Substitutions in an antibody Fv against a bacterial DNA-binding protein

The target was a bacterial DNA-binding protein, or possibly one domain of it: MDAKLKIEPRLFSVKELARYMSLSVSSVYAMVEKKQIPFKRFGKKTIRFDRKEIDAWIDGHYNKSYGVG

The starting antibody Fv, numbered sequentially along each chain, was: VH: QVQLVQSGAEVKETGESLNISCKVSGNISTNINLSWVRQMPGNGLEWMGRINIGASGTNYRPSFQGHVTISADKSTSTAYLQWRSLKASDTAMYYCARIKLIYSERVSLHVILDIWGQGTMVTVSS VL: EIVMTQSPLTLPVTPGAPASISCRSSQSLLDDYGYNELDWYLQKPGQSPQLLIYLGSNRASGVPDRFSGSGSGTDFTLKISRVEAEDVGVYYCMQTSDDFDFGQGTRLEIK

Predicted structure:
């Protein structure tokens, strides 16, 4: 729990995002497949999530009590 | 200086509903992850599930899926553990614990349970 | 789910003597970067659990250096070099590789 020289990542892997949001890995893959969460694709198989985009999406998605976008 | 303060002990009868709470106090970030942990009398610790308070994302241990509901109220920074119909086997101490995200040299993100609430004793008589 | 098995389940010790607690997992807890996703917790009588060791061998803040964690993959050990009266309680290992699973606990008692 020592924060010395700790650098928080800008991009999350699928597993890291699942831990960040308290979701299962399968739920994260499902959200990507349904294009329901902002993600970045690098090449054919690599998916990453920008931390600031995710935080903004959480704030906007959660604070708007509307139906599906 | 973050603290988890849980609601008080409960004495209930079989079939009654229950909602217990875990309030996060102190300097609160926008991304708060909490676990619920059960400890039946004389037994060990058992992870029940987790929630992200901000996004309301949840993940349950399969054996608890459908038997309890984990929810949160972002405006009060409070997580809840709820039963629709209590069973005698629900008699236990219930802890909430903060899931802290930590990094080892930036290359991997790990999780620990660094802060625990004081526990809520739930007693269910038949 | 990963089965976590602790031994012994009850450990009576004389004050000042060393203690050793074993934890085995049903699958490897090494991540892709060589870190063991295994933590140790202590629950003192009447208290909430508290973190002792994280990532196999790192002491949490405020934990005395008489506590040490070792092991890798599927086999882990918590050692107390000299048991003190305040060390009484139940020790749990917990895997964090796939959600969370606790071992069944080891009760350390003064005899």
């Amino acid at each position: 729990m020592d924060a010395k020289l700790k650098i928080e990542p800008r991009l999350f892997s699928v597993k890291e995002l699942a831990r960040y949001m308290s979701l299962s890995v399968s739920s994260v893959y499902a959200m990507v497949e349904k294009k329901q969460i902002p993600f970045k694709r690098f090449g054919k198989k690599t998916i990453r999530f920008d931390r600031k985009e995710i935080d903004a999406w959480i704030d906007g998605h959660y604070n708007k009590s509307y139906g599906v976008g | 200086q973050v603290q988890l303060v849980q609601s008080g002990a409960e004495v209930k009868e079989t079939g009654e509903s229950l909602n217990i709470s875990c309030k996060v106090s102190g300097n609160i970030s926008t991304n708060i992850n909490l676990s619920w942990v059960r400890q039946m009398p004389g037994n060990g610790l058992e992870w029940m599930g987790r929630i992200n308070i901000g996004a309301s994302g949840t993940n349950y241990r399969p054996s608890f899926q459908g038997h309890v509901t984990i929810s949160a109220d972002k405006s009060t920074s409070t997580a809840y553990l709820q039963w629709r119909s209590l069973k005698a086997s629900d008699t236990a101490m219930y802890y909430c614990a903060r899931i802290k995200l930590i990094y080892s040299e930036r290359v991997s993100l790990h999780v620990i349970l660094d802060i625990w609430g004081q526990g809520t004793m739930v007693t269910v008589s038949s | 789910e990963i089965v976590m098995t602790q031994s012994p389940l009850t450990l009576p010790v004389t004050p000042g003597a060393p203690a050793s607690i074993s934890c085995r997992s049903s699958q490897s807890l090494l991540d892709d970067y060589g870190y063991n996703e295994l933590d140790w917790y202590l629950q003192k009588p009447g208290q909430s659990p508290q973190l002792l060791i994280y990532l196999g061998s790192n002491r949490a803040s405020g934990v005395p250096d008489r506590f040490s964690g070792s092991g890798s993959g599927t086999d882990f050990t918590l050692k107390i070099s000299r048991v003190e009266a305040e060390d009484v309680g139940v020790y749990y290992c917990m895997q964090t590789s796939d959600d969370f699973d606790f071992g069944q606990g080891t009760r350390l008692e003064i005899k």

All structures and binding effects here were computed rather than measured, so even the plausible ones remain predictions.

The first candidate, H:Val107→Gly, was a predicted upgrade to binding. (H: and L: mark the antibody's heavy and light chains; unprefixed residues are the target's.) In CDR-H3, the valine had only grazed Glu16, and glycine grazed Pro9 and Glu16. These faint contacts did not explain the gain, though glycine may have let the loop settle more comfortably. This became the best design so far.

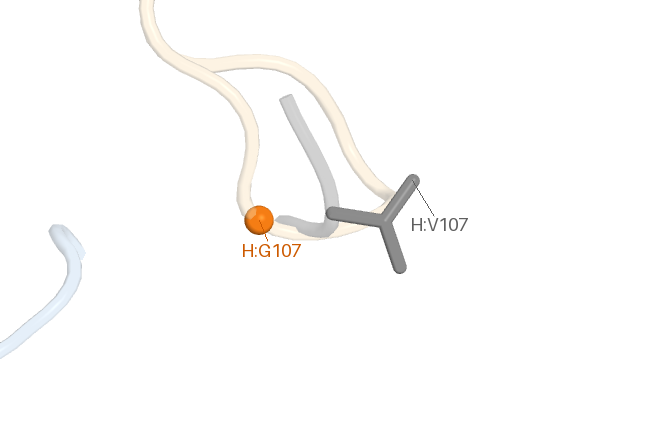
H:Val107→Gly, with no target residue near enough to draw; close-ups show old side chains in gray, new ones in orange and target residues in blue. Dashes in these pictures mark polar contacts in a single prediction; the discussion ignores those that don't recur across predictions.

With H:Leu109→Val, modelled binding dropped. This CDR-H3 leucine had rested against Phe12, Glu16 and Tyr20. Valine kept Glu16 and a backbone hydrogen bond to Arg19 but lost both aromatic neighbours, probably because it was too short. The salt bridge from L:Glu37 to Lys15 also disappeared, and leucine was retained.

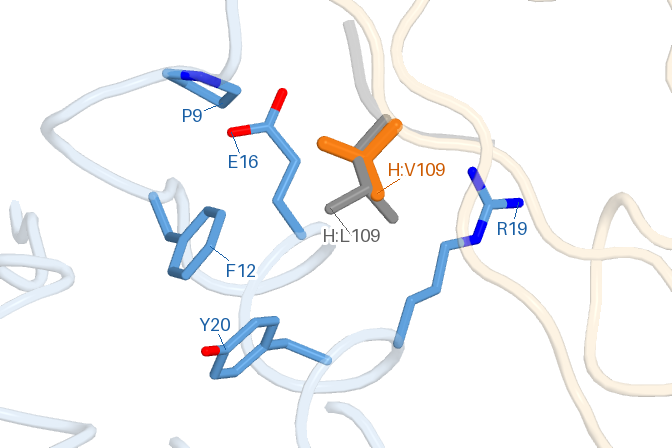
H:Leu109→Val near Phe12, Glu16, Arg19 and Tyr20.

The combination of H:Asn52→Thr, H:Tyr103→Gln, L:Thr96→Lys and L:Ser97→Gln was flagged as a predicted affinity loss. In CDR-H2, threonine bonded to the Ser22 backbone, giving up asparagine's hydrogen bond to the Tyr20 backbone and its contact with Met21. The glutamines found hydrogen bonds to the Lys6 and Ile7 backbone and to Lys15. However, the antibody shifted, and H:Asn33 and H:Arg50 lost their bonds to the target backbone. New contacts apparently did not repay that disruption.

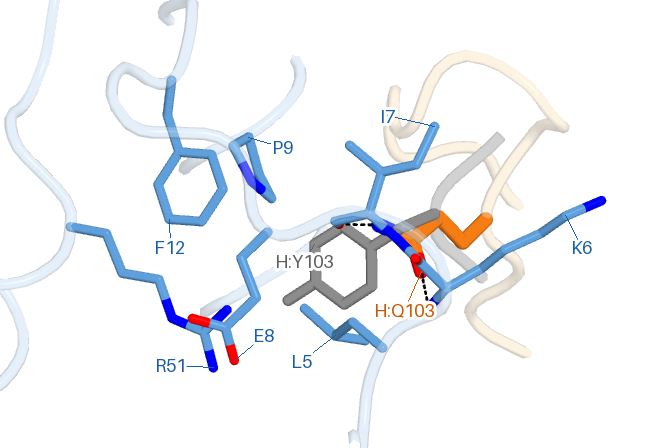
H:Tyr103→Gln near Leu5, Lys6, Ile7, Glu8 and Pro9.

The H:Arg50→Ile variant was predicted to bind worse. Isoleucine preserved this CDR-H2 position's contact with Ser22, but its hydrocarbon side chain could not replace arginine's hydrogen bond to the Leu23 backbone. A backbone bond between H:Asn59 and Ser22 went too, suggesting that arginine helped align this stretch.

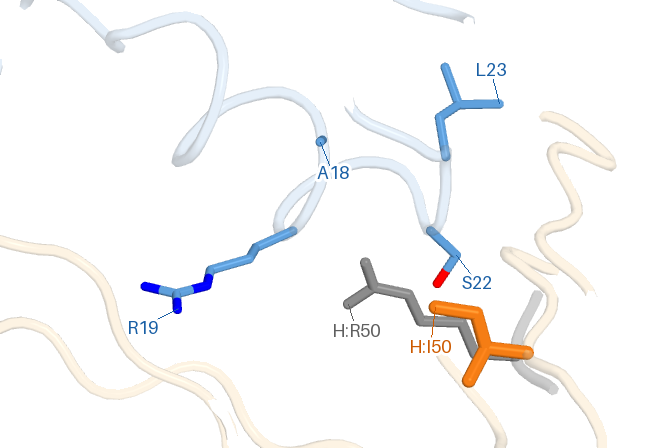
H:Arg50→Ile near Ser22 and Leu23.

Together, H:Ile53→Leu, H:Leu101→Ile, H:Tyr103→Ser and H:Gly107→Ser amounted to a computed downgrade. Position H:53 stayed clear of the target, and H:101 still touched Tyr20. H:Ser103 exchanged tyrosine's contact with Pro9 for contact and a hydrogen bond with Ile7, while H:Ser107 met Pro9. The contacts offered no clear explanation, and the set was discarded.

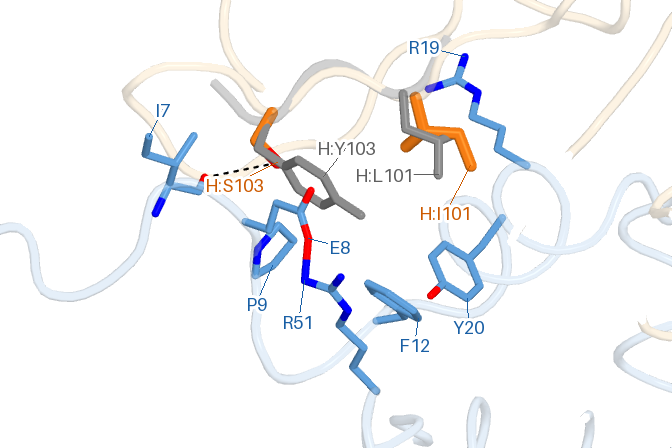
H:Tyr103→Ser and H:Leu101→Ile near Ile7, Glu8, Pro9 and Tyr20.

When H:Gly54→Tyr, H:Gly57→Ala, H:Leu101→Asp and L:Ser97→His were tried, modelled binding held about steady. In CDR-H2, tyrosine reached Ile58 and Asp59 and alanine met Leu23, where the glycines had offered little. Histidine added a hydrogen bond to Lys15, but aspartate largely surrendered leucine's contact with Tyr20. Gains and losses may have cancelled, and the set was not kept.

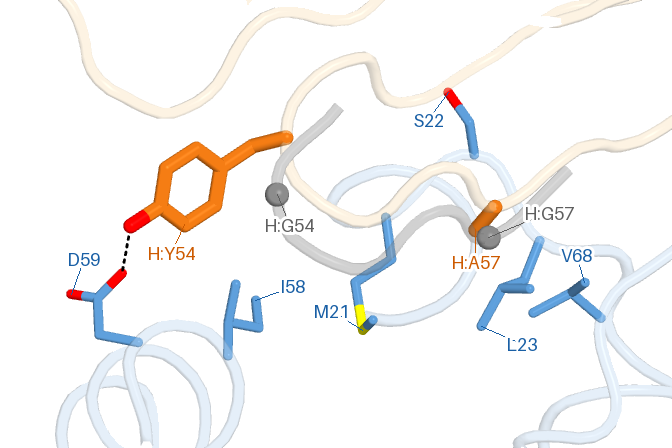
H:Gly57→Ala and H:Gly54→Tyr near Leu23, Ile58 and Asp59.

The set H:Ile51→Leu, H:Ala55→Gly, H:Ile99→Asp and H:Tyr103→Val registered as little change in predicted affinity. H:Leu51 gained a backbone hydrogen bond to Ser22, while H:Gly55 lost alanine's contact with Ile58. H:Asp99 had no stable partner, and H:Val103 kept Pro9 but not Glu8. H:Asn52 released Tyr20 and Met21 as H:Ser56 engaged Met21, which perhaps compensated. The best design so far stood.

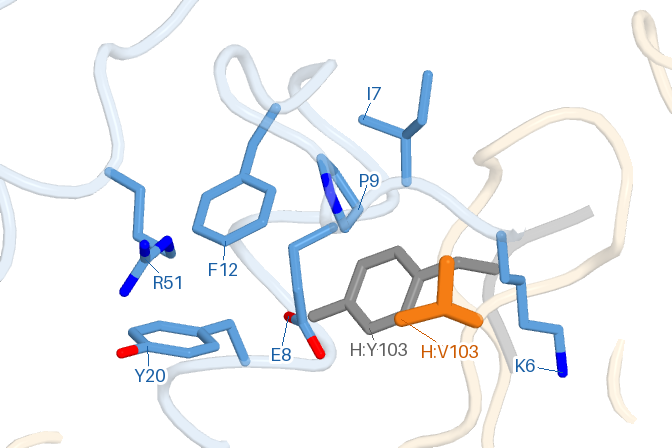
H:Tyr103→Val near Glu8 and Pro9.

The candidate carrying H:Asn33→Ser, H:Arg50→Asn, H:Gly54→Leu and L:Glu37→Gln was predicted to bind far worse. The shorter residues at H:33, in CDR-H1, and H:50 lost hydrogen bonds to the backbone of Tyr20, Ser22 and Leu23, while leucine merely brushed Ile58. In CDR-L1, neutral glutamine could not maintain glutamate's salt bridges to Lys15 and Arg19. Several polar anchors vanished together, so none could be blamed alone.

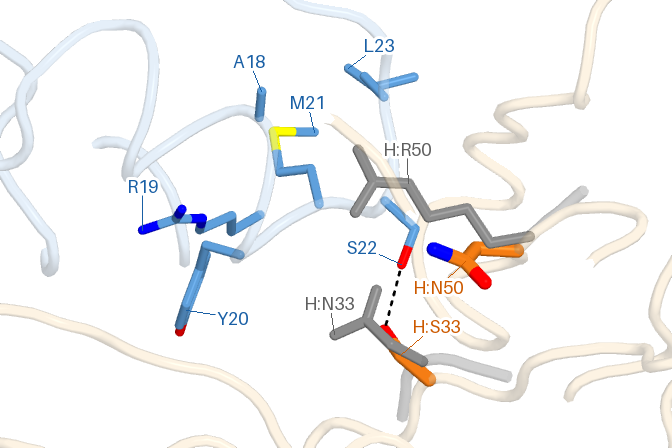
H:Asn33→Ser and H:Arg50→Asn near Tyr20, Ser22 and Leu23.

H:Asn52→Asp was a large predicted downgrade. The hydrogen bond to the Tyr20 backbone and the close contact with Met21 faded, and H:Asn33 and H:Asn59 lost backbone bonds as well. Aspartate has nearly asparagine's shape but cannot donate a side-chain hydrogen bond. It probably placed a negative charge against a backbone carbonyl, unsettling the surrounding network.

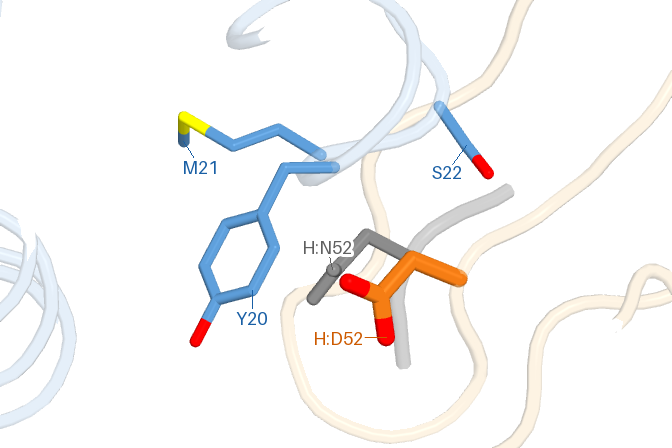
H:Asn52→Asp near Tyr20, Met21 and Ser22.

With H:Asn31→Pro, H:Gly57→Ala, H:Tyr103→Arg and H:Leu109→Asn, modelled binding fell sharply. No reliable bound arrangement emerged, so the new contacts could not be read. H:Asn31 had hydrogen-bonded to the Tyr20 backbone and H:Leu109 had lain against Phe12 and Tyr20; replacing both plausibly weakened the hold around Tyr20.

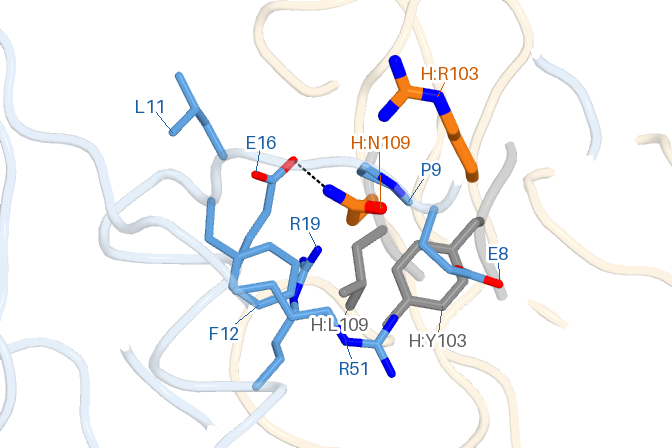
H:Leu109→Asn and H:Tyr103→Arg near Pro9, Phe12, Glu16 and Arg19.

H:Leu109→Ser was flagged as a predicted affinity loss. Like valine, serine kept Glu16 and the backbone bond to Arg19 but lost Phe12 and Tyr20. New polar contacts elsewhere, including a salt bridge from H:Lys74 to Asp59, did not rescue it. Both single substitutions suggested that this position needed leucine's hydrophobic reach.

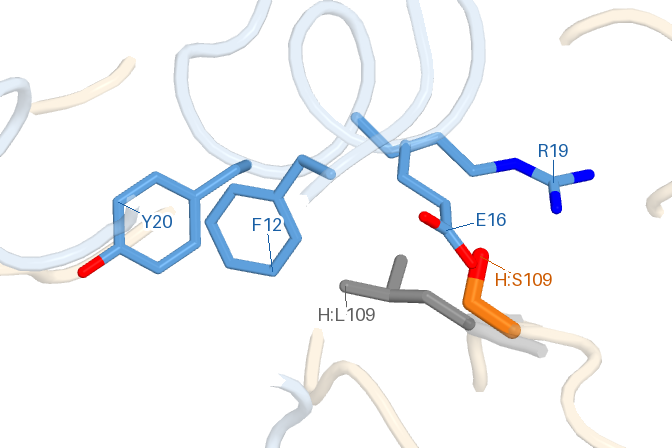
H:Leu109→Ser near Phe12, Glu16, Arg19 and Tyr20.

The variant combining H:Asn33→Gly, H:Arg50→Tyr, H:Asn52→Phe and H:Ser108→Thr was expected to bind far worse. Again, the complex could not be modelled with confidence. The original residues at H:33, H:50 and H:52 had all bonded to the backbone between Tyr20 and Leu23, and glycine and bulky rings were probably poor replacements.

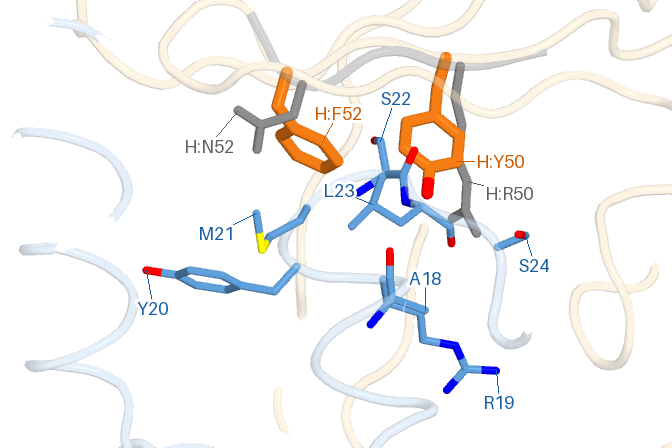
H:Arg50→Tyr and H:Asn52→Phe, laid onto the earlier design's pose, near Tyr20, Met21, Ser22 and Leu23.

H:Gly54→Arg was a computed upgrade. Glycine had scarcely reached Ile58, whereas arginine lay along it and formed salt bridges with Asp55 and Asp59. Its long stem and positive tip appeared to suit a helix face with a hydrophobic residue between acidic ones. The earlier tyrosine and leucine had lacked that charge, though neither was tested alone. This became the best design so far.

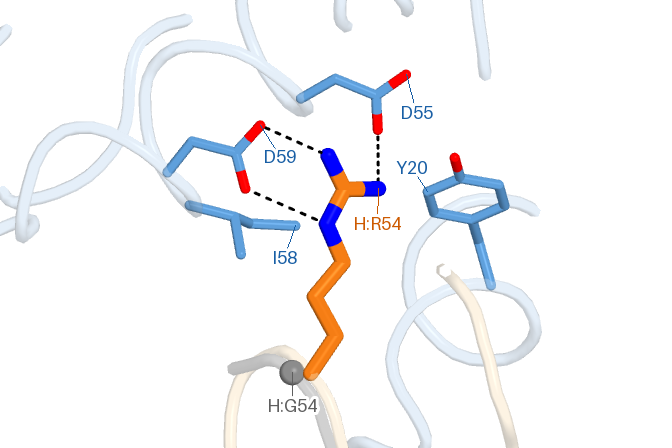
H:Gly54→Arg near Asp55, Ile58 and Asp59.

With L:Ser97→Asp, modelled binding stayed about level. This CDR-L3 serine had lightly touched Lys15 and Arg19, and aspartate gained a salt bridge and a backbone hydrogen bond to Lys15. The cost of stripping water from the charges may have offset their attraction. Serine was retained.

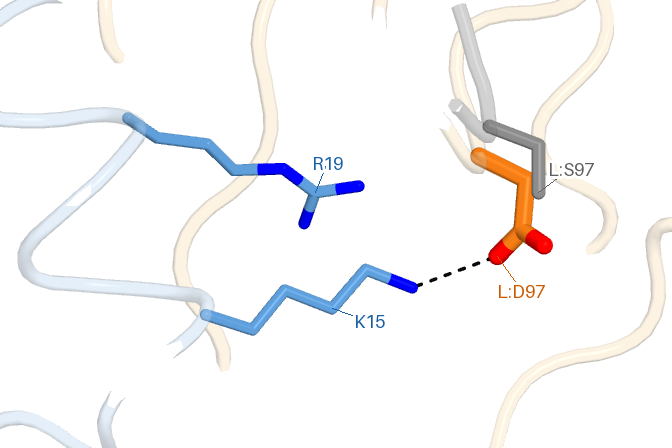
L:Ser97→Asp near Lys15 and Arg19.

L:Tyr33→Lys registered as roughly neutral for predicted affinity. The CDR-L1 tyrosine had only skimmed Glu16, and lysine made no lasting contact despite its complementary charge. Little was apparently at stake here, and tyrosine stayed.

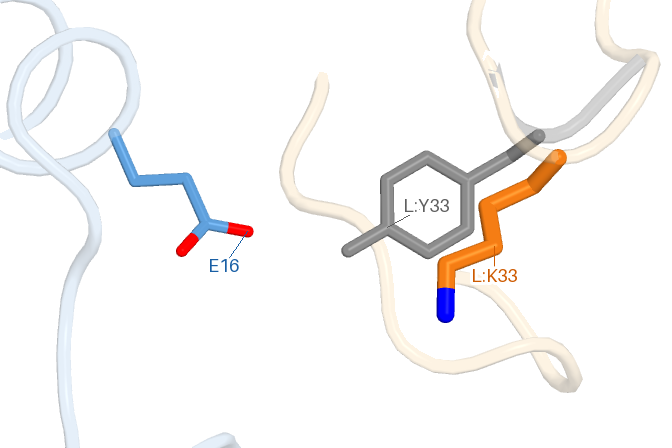
L:Tyr33→Lys near Glu16.

The candidate with H:Gly57→Ala, H:Tyr103→Asp, H:Ser108→Gly and L:Asp98→Tyr was predicted to bind better. Alanine again met Leu23, and aspartate traded tyrosine's contact with Pro9 for a salt bridge to Arg10. H:Gly108 only grazed the target, and L:98 remained out of contact. The salt bridge and added packing were plausible contributors, but no substitution was isolated. All four were carried forward.

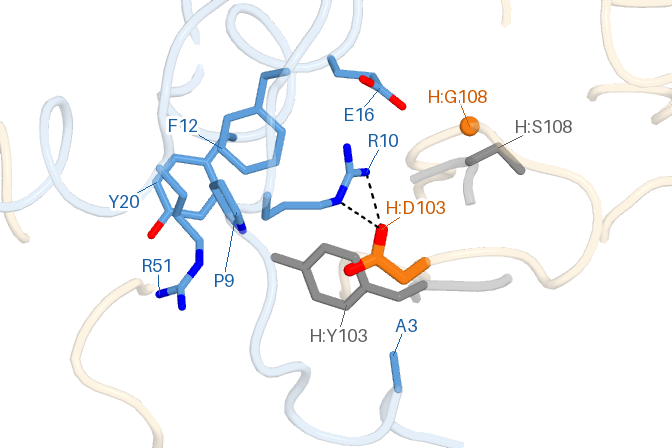
H:Tyr103→Asp and H:Ser108→Gly near Pro9, Arg10 and Glu16.

That candidate was the best overall, combining H:Gly54→Arg, H:Gly57→Ala, H:Tyr103→Asp, H:Val107→Gly, H:Ser108→Gly and L:Asp98→Tyr. It had a confidently modelled interface and was predicted to bind far better than the start. Its sequence was: VH: QVQLVQSGAEVKETGESLNISCKVSGNISTNINLSWVRQMPGNGLEWMGRINIRASATNYRPSFQGHVTISADKSTSTAYLQWRSLKASDTAMYYCARIKLIDSERGGLHVILDIWGQGTMVTVSS VL: EIVMTQSPLTLPVTPGAPASISCRSSQSLLDDYGYNELDWYLQKPGQSPQLLIYLGSNRASGVPDRFSGSGSGTDFTLKISRVEAEDVGVYYCMQTSYDFDFGQGTRLEIK

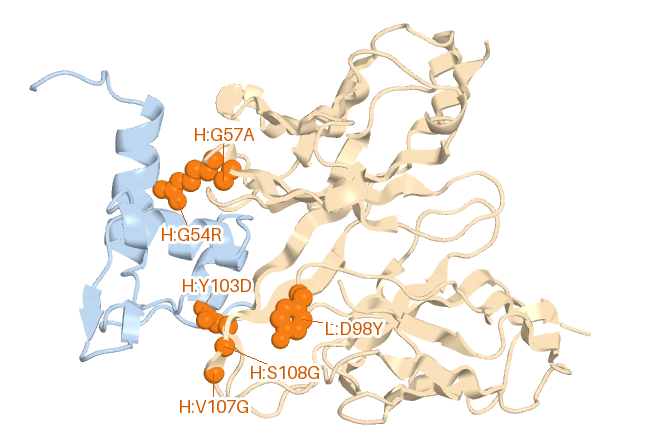
The final complex, with the target in pale blue, the antibody in pale orange and side chains that differ from the start as orange spheres.

The predictions favored an antibody that gripped the target backbone from Tyr20 to Leu23 with hydrogen-bond donors: asparagine at H:31, H:33 and H:52, and arginine at H:50. They also favored leucine at H:109 against Phe12 and Tyr20, positive charge at H:54 facing Asp55 and Asp59, and glycine at H:107. Support for glutamate at L:37 facing Lys15 and Arg19, aspartate at H:103 facing Arg10, and alanine at H:57 beside Leu23 came only from combined substitutions. The changes to avoid were shortening H:109, making H:50 hydrophobic, putting negative charge at H:52, and replacing several backbone-binding residues at once.